# A nanobody against a DUF4280 domain-containing protein from Eubacteriales

Target sequence: MEKNIRDGAIIYCTLGTCKSKLIIPKEKNARINGEGQAVISDNVVGVNITNFCSCTRSSPPIPCTPLIILKWQLADKKHKIEGELAILDKCILPCLNGGIIKIEKSGQIKE

Starting nanobody, numbered sequentially rather than by an antibody scheme: DVQLVESGGGLVQPGGSLRLSCAASESPFRGGIMAWYRQGPGEQRELVAVIASNGVDAYADSVKGRFTISRDNAKNMVYLLMSNLRPEDTAVYYCNRMGGGPWGQGTQVTVSS

A model of the two together, with the target as the first chain:
């Protein structure tokens, strides 16, 4: 059962020490999704992605500074929103510091 | 040249298993996310499986439950164990570091009766 991902989805990094929220700005959301759903280009640090507190790539952990240059991965080719692939709960976002960002909760009312 | 060398491919019957290996010729996989991709005839290279530096993995739906990615960081090796193979899995399989550089030659997997 695949779920579309909306603003406020709960995300985490496999190396992170806290969870975070996926942020879809209202203006961008209205332009791209029309219905508040996330797409694979919603991968921008400082816009869509903040941080996951500390990163355990080091011992002791150091501050999380996500390094993201790829779009969300593992999207279904059939699930598009206005020509761009939708993010689904199975999707992942690689952080080039070695962690994988995953979706825990979709941001939809039913979790 | 620094290259990734894939091996372990071959001809196998449907339902069969293969274990692919990926070795760096001169570079360790140190701290990076490693992945297996595949490319069928006339198709674009597609992501099949990923493994984070700490061993947490993820898979494309088409292979989930049948394929297992793993890594041995001490030996600079990444593996793909493929089980219950189907004709649709026929492709050249490549490993690479996500966000990484040049591709290796790949290893051919052919699933046919």
């Amino acid at each position: 059962m695949e779920k579309n991902i909306r603003d406020g989805a709960i995300i985490y990094c496999t190396l992170g020490t806290c969870k975070s929220k996926l942020i879809i700005p209202k203006e961008k959301n209205a332009r791209i999704n029309g219905e508040g759903q996330a797409v694979i280009s919603d991968n921008v640090v400082g816009v869509n992605i903040t941080n996951f507190c500390s990163c355990t790539r080091s011992s002791p952990p150091i501050p999380c500074t996500p390094l993201i240059i790829l779009k969300w991965q593992l999207a279904d080719k059939k699930h598009k929103i206005e020509g761009e692939l939708a993010i689904l709960d199975k999707c992942i976002l690689p952080c080039l510091n070695g962690g994988i960002i995953k979706i825990e909760k979709s941001g939809q009312i039913k979790e | 040249d620094v290259q990734l060398v894939e091996s372990g491919g071959g001809l196998v019957q449907p339902g069969g298993s293969l274990r692919l290996s990926c070795a760096a010729s001169e570079s360790p996989f140190r701290g990076g996310i490693m992945a297996w991709y595949r490319q069928g005839p006339g198709e674009q290279r597609e992501l099949v499986a990923v493994i984070a530096s700490n061993g947490v993995d993820a898979y494309a739906d088409s292979v989930k439950g049948r394929f297992t990615i793993s890594r041995d960081n001490a030996k600079n090796m990444v593996y793909l164990l493929m089980s219950n193979l189907r004709p649709e899995d026929t492709a050249v399989y490549y490993c690479n570091r996500m966000g990484g550089g040049p591709w290796g030659q790949g290893t051919q997997v052919t699933v046919s009766s």

All structures and binding effects here are computed predictions; nothing has been measured.

## CDR2 and its neighbors

We begin by mutating the binder's alanine 52 to methionine, in CDR2, where the alanine rests against target Ile100. The mutation is predicted to be strongly deleterious, so we keep the starting design as the parent sequence. The variant has no reliable binding pose, perhaps because a long side chain cannot fit where a methyl group sat.

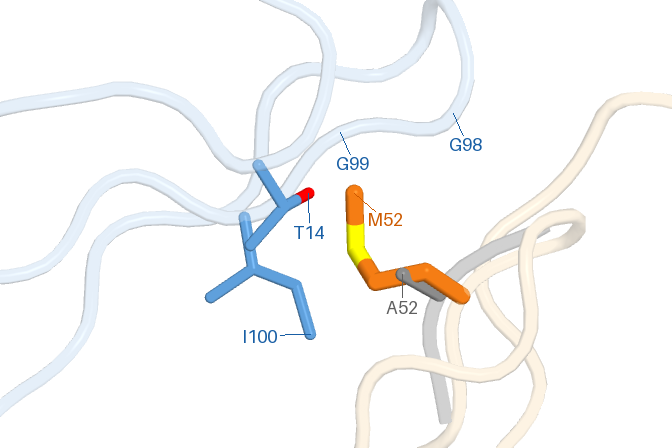
Alanine 52 to methionine, overlaid on the earlier pose near target Thr14, Gly98, Gly99 and Ile100, with old side chains gray, new ones orange and target residues blue. The close-ups each come from a single predicted structure, whose polar contacts are dashed; a bond that most other predictions lack is treated as absent in the text.

Step two changes alanine 58 to aspartate. This CDR2 alanine only grazes the target's Leu74, Ile92 and Lys102. The variant ranks better and becomes the parent sequence. Asp58 forms a salt bridge with target Lys102, and that pairing of opposite charges probably explains the gain.

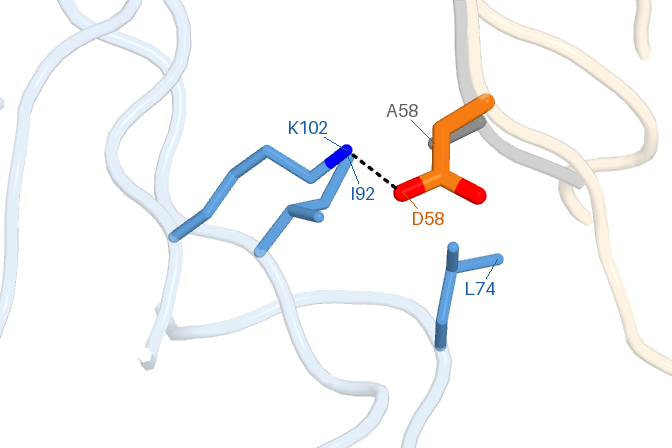
Alanine 58 to aspartate, with target Leu74, Ile92 and Lys102.

Next come valine 50 to phenylalanine and methionine 98 to serine. The CDR2 valine lies against target Ile92 and Ile100, and the CDR3 methionine against target Leu70, Gln73 and Pro94. The pair ranks far worse and is dropped. No dependable pose emerges. Crowding by the ring or lost methionine packing could be responsible, and we cannot separate them.

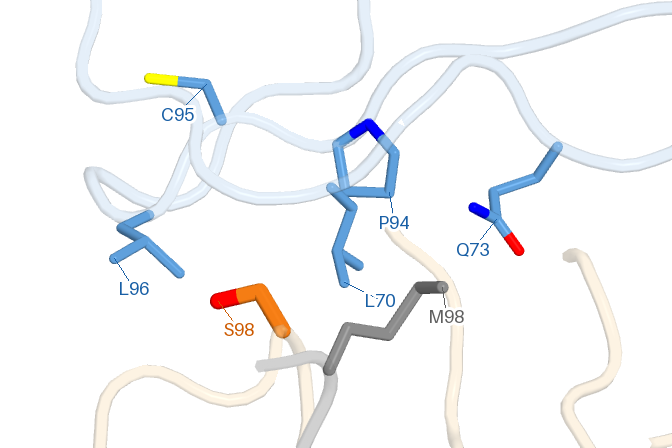
Methionine 98 to serine, with target Leu70, Gln73 and Pro94.

## CDR1 and CDR3

Step four combines phenylalanine 29 to isoleucine, in CDR1, with glycine 99 to serine, in CDR3. The phenylalanine has no lasting target contact, while the glycine brushes target Ile69, Leu70 and Leu96. Together they are predicted to be beneficial, and both join Asp58 in the parent sequence. Neither new residue makes substantial contact, although binder Ile33 now also reaches target Gly99. The loops may have settled differently, but neither mutation can be credited alone.

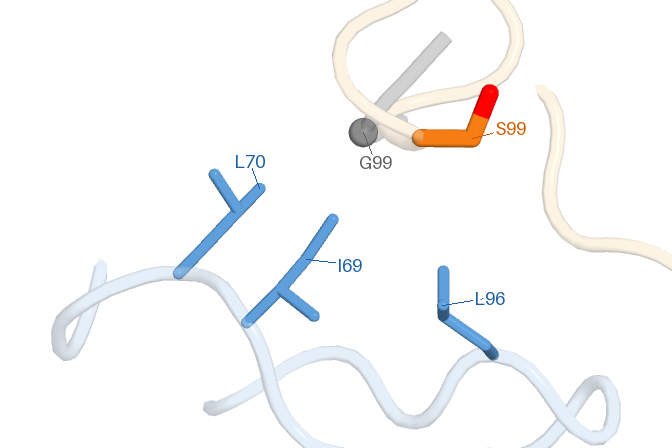
Glycine 99 to serine, with target Ile69, Leu70 and Leu96.

Now we take glycine 32 to alanine and isoleucine 33 to valine, both in CDR1. The glycine skims target Gly98, and the isoleucine covers target Pro94, Gly98, Gly99 and Ile100. The predicted effect is neutral, so the parent sequence stays. Both replacements keep the same contacts, as we might expect from such modest changes.

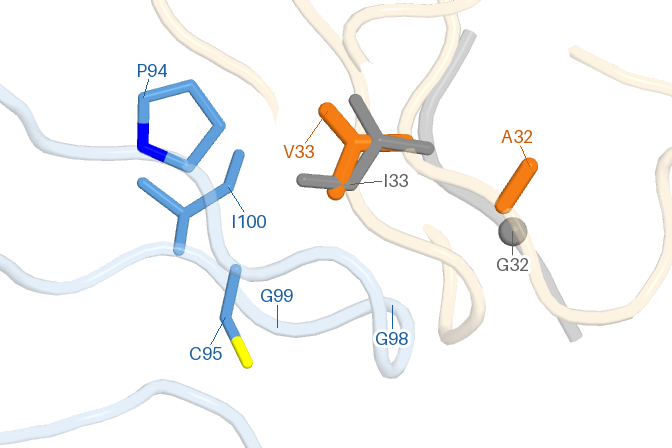
Isoleucine 33 to valine and glycine 32 to alanine, with target Pro94, Gly98, Gly99 and Ile100.

Step six mutates isoleucine 33 to threonine, over that same patch. This ranks far worse, and we discard it. Thr33 hydrogen-bonds to the backbone of target Gly98 and Gly99 and still meets Ile100, but loses the packing against Pro94. Threonine is about the size of valine, so polarity is the likely problem: hydrogen bonds may not repay the cost of burying a hydroxyl.

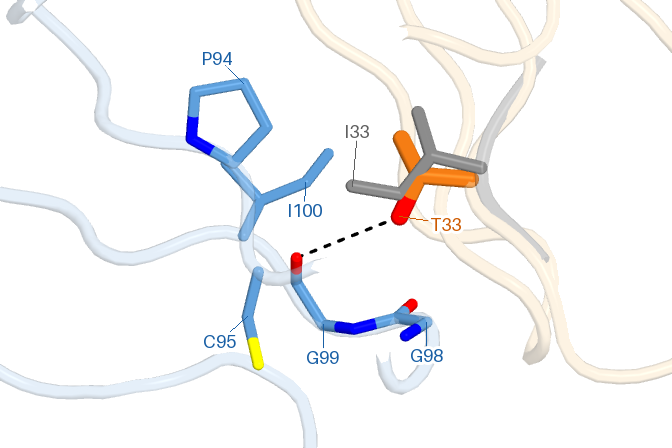
Isoleucine 33 to threonine, with target Pro94, Gly98, Gly99 and Ile100.

## Around the target's Gly98 and Pro94

We turn to CDR2 and change serine 53 to glutamine. The serine sits against target Gly98 and hydrogen-bonds to its backbone through both main chain and side chain. The mutation is predicted to be strongly deleterious and is not kept. Gln53 retains the packing and the main-chain bond but loses the side-chain bond, which probably needs a short donor.

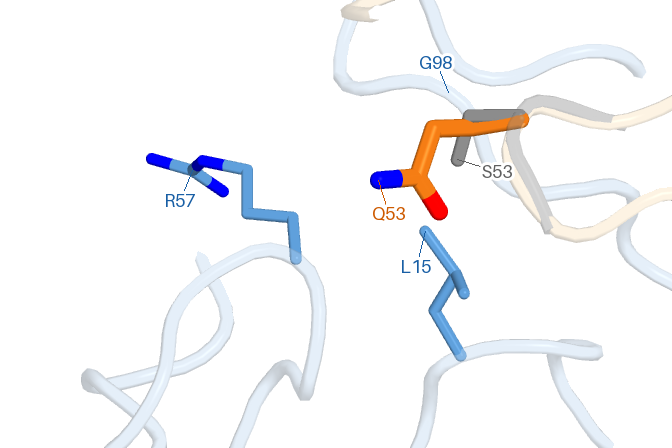
Serine 53 to glutamine, with target Leu15, Arg57 and Gly98.

Step eight pairs serine 53 to tyrosine, at that same Gly98 contact, with asparagine 54 to isoleucine. The asparagine hydrogen-bonds to the backbone of target Thr14 and leans on Leu15. This variant ranks far worse and is set aside. Tyr53 finds no stable partner, and Ile54 only grazes Leu15. Binder Ser99 gains contact with target Leu96, but binder Ile33 and Val50 lose target Gly99 and Ile100, respectively. Removing the loop's hydrogen bonds plausibly loosens its neighbors too.

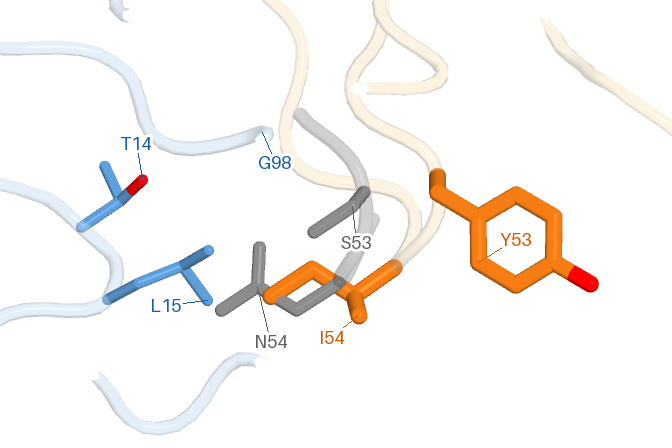
Serine 53 to tyrosine and asparagine 54 to isoleucine, with target Thr14, Leu15 and Gly98.

In CDR3, we mutate methionine 98 to tyrosine, facing target Leu70, Gln73 and Pro94. The prediction is strongly deleterious, so methionine stays. Tyrosine reaches the same partners, yet binder Ile33 loses target Gly99 and Ile100. The rigid ring may push the surfaces apart where methionine can bend to fit.

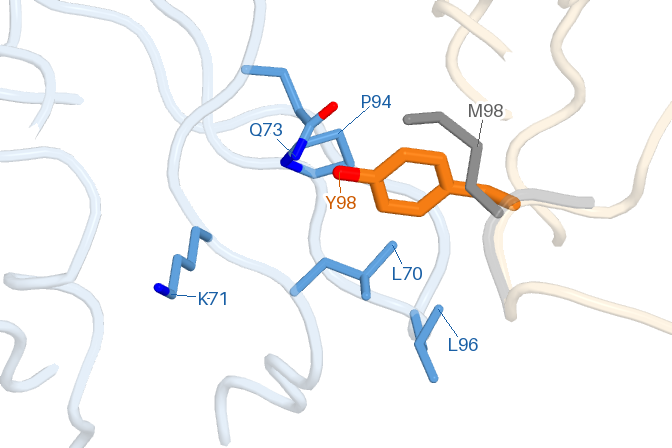
Methionine 98 to tyrosine, with target Leu70, Gln73 and Pro94.

Step ten takes methionine 98 to alanine at that site, along with glycine 32 to serine, beside target Gly98. The pair ranks far worse and is dropped. Ala98 reaches only target Pro94, Ser32 still just skims Gly98, and binder Ile33 adds target Cys95. Lost methionine packing is a plausible cause, though the serine may contribute.

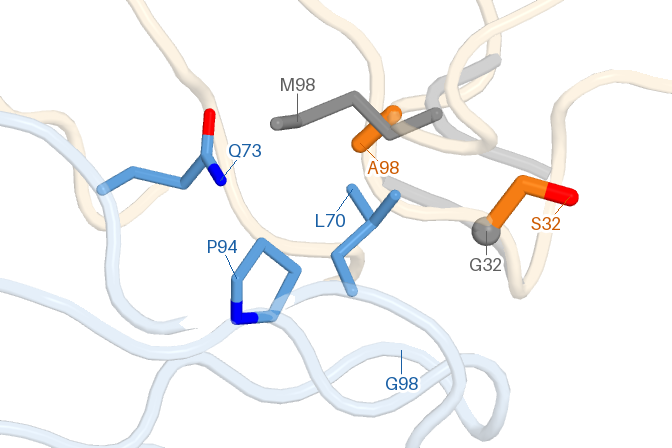
Methionine 98 to alanine and glycine 32 to serine, with target Leu70, Gln73, Pro94 and Gly98.

## Around the target's Lys102 and Ile100

Next is aspartate 58 to glutamine, at the salt bridge with target Lys102. It ranks worse, and we keep the aspartate. Gln58 lies against target Leu74 and Ile92 and hydrogen-bonds to the Lys90 backbone. Those contacts apparently do not make up for the missing charge pair.

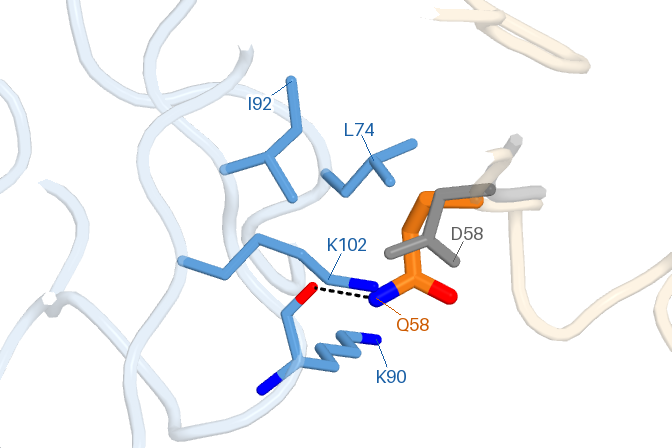
Aspartate 58 to glutamine, with target Leu74, Lys90, Ile92 and Lys102.

Step twelve tries isoleucine 33 to valine alone, over target Pro94, Gly98, Gly99 and Ile100. It is predicted to be neutral, leaving the parent sequence unchanged. Valine preserves the packing, and binder Gly31 gains a main-chain hydrogen bond with target Gly98. Either branched hydrophobic residue seems to suffice.

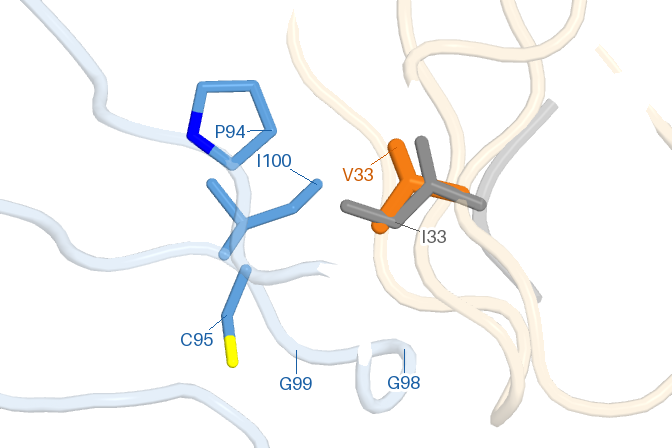
Isoleucine 33 to valine, with target Pro94, Gly98, Gly99 and Ile100.

We return to the partner of target Lys102, mutating aspartate 58 to asparagine. This is predicted to be deleterious and is not adopted. Asn58 touches target Ile92 but forms no salt bridge, and binder Ile33 loses target Ile100. Because asparagine nearly matches aspartate in shape, the comparison points to charge.

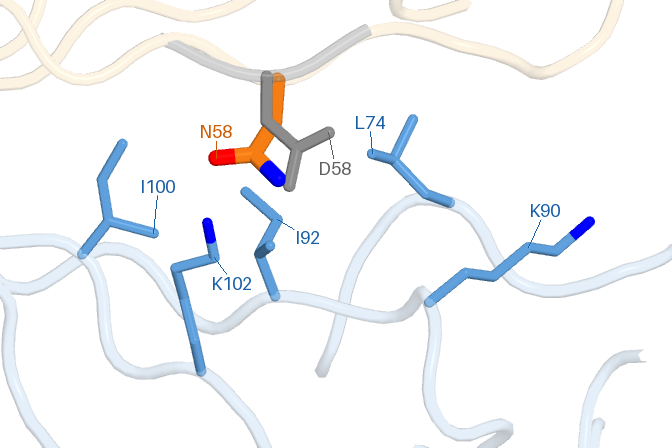
Aspartate 58 to asparagine, with target Ile92, Ile100 and Lys102.

Step fourteen combines arginine 30 to serine with aspartate 58 to alanine. The CDR1 arginine has no persistent target contact, while the aspartate pairs with target Lys102. The variant ranks worse, so we keep neither. Ser30 finds no steady partner, and Ala58 makes only glancing contacts. Binder Asp57 regains a backbone hydrogen bond to Lys102, and binder Ile33 trades target Ile100 for Cys95. The lost salt bridge fits the earlier steps, though Ser30 is untested alone.

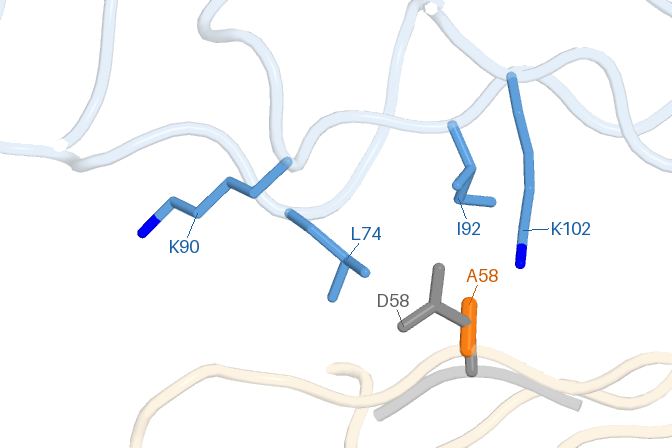
Aspartate 58 to alanine, with target Leu74, Ile92 and Lys102.

Now we change valine 50 to methionine, against target Ile92 and Ile100. The mutation ranks worse and is discarded. Methionine keeps both partners and adds target Leu74, so the contacts alone do not explain the decline. A compact side chain may simply fit better.

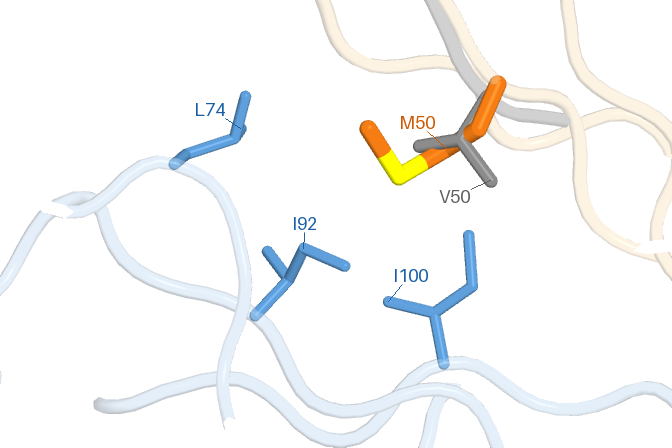
Valine 50 to methionine, with target Leu74, Ile92 and Ile100.

Step sixteen mutates aspartate 57 to arginine, a CDR2 position that in the parent sequence only brushes target Lys102. The predicted effect is neutral, and the aspartate stays. Arginine makes the same faint contact. Unlike its neighbor at 58, this side chain seems too peripheral for its charge to matter.

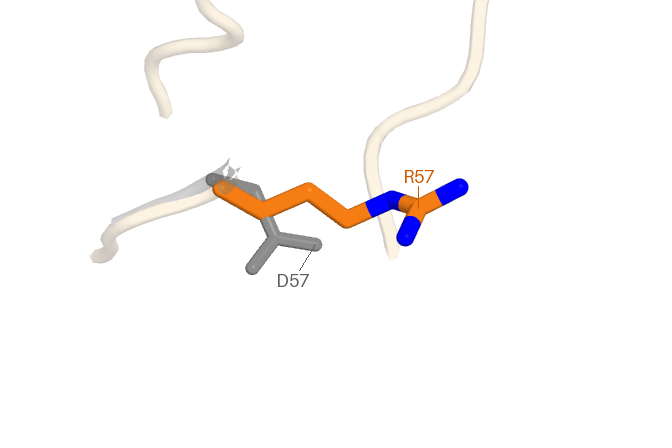
Aspartate 57 to arginine, with no target residue close enough to draw.

Then we pair glycine 31 to lysine with alanine 52 to glutamate. The CDR1 glycine lightly touches target Leu96, Asn97 and Gly98, and the alanine rests on target Ile100. The combination is predicted to be strongly deleterious and is dropped. Lys31 makes no lasting contact, while Glu52 keeps Ile100 and forms a salt bridge with target Lys102. However, binder Ser53 loses its hydrogen bonds to target Gly98, and binder Ile33 loses target Gly99. Extra bulk at 52 may displace the loop, though the lysine could share responsibility.

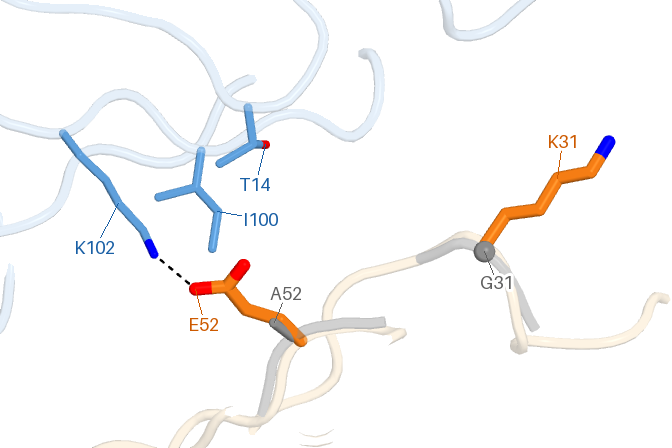
Alanine 52 to glutamate and glycine 31 to lysine, with the old binder overlaid on the new pose near target Thr14, Ile100 and Lys102.

## The whole interface

The best design is the parent sequence from step four, carrying phenylalanine 29 to isoleucine, alanine 58 to aspartate and glycine 99 to serine. It ranks far better than the start, and its interface is predicted with confidence.

Final sequence: DVQLVESGGGLVQPGGSLRLSCAASESPIRGGIMAWYRQGPGEQRELVAVIASNGVDDYADSVKGRFTISRDNAKNMVYLLMSNLRPEDTAVYYCNRMSGGPWGQGTQVTVSS

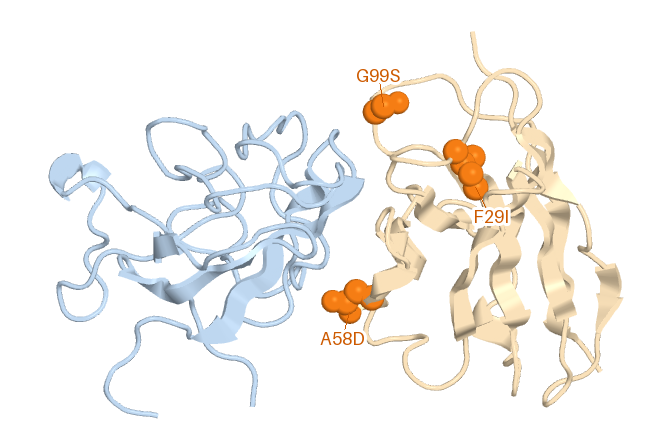
The final complex, with the target pale blue, the binder pale orange and the changed side chains as orange spheres.

So what does this target want? The predictions favor a closely fitted hydrophobic center on the binder: isoleucine or valine at 33, compact valine at 50, small alanine at 52 and flexible methionine at 98. Together these cover the target's Leu70, Ile92, Pro94 and Ile100.

Around that center, they favor short polar residues. Binder Ser53 and Asn54 hold the target backbone at Gly98 and Thr14, and Asp58 supplies a negative charge for target Lys102. Binder Leu47, against target Gln73 and Leu74, Val56, against Thr14, and Asp61, paired with Lys90, also contribute contacts but are never varied. Binder Ile29 and Ser99 are favored as a pair, and position 57 tolerates a charge reversal.

The predictions argue against extra bulk at binder positions 50, 52 and 53, a hydroxyl at 33, an uncharged residue at 58, and tyrosine or, less certainly, a small residue at 98. A new contact is a poor trade when it disturbs the packing and backbone hydrogen bonds already in place.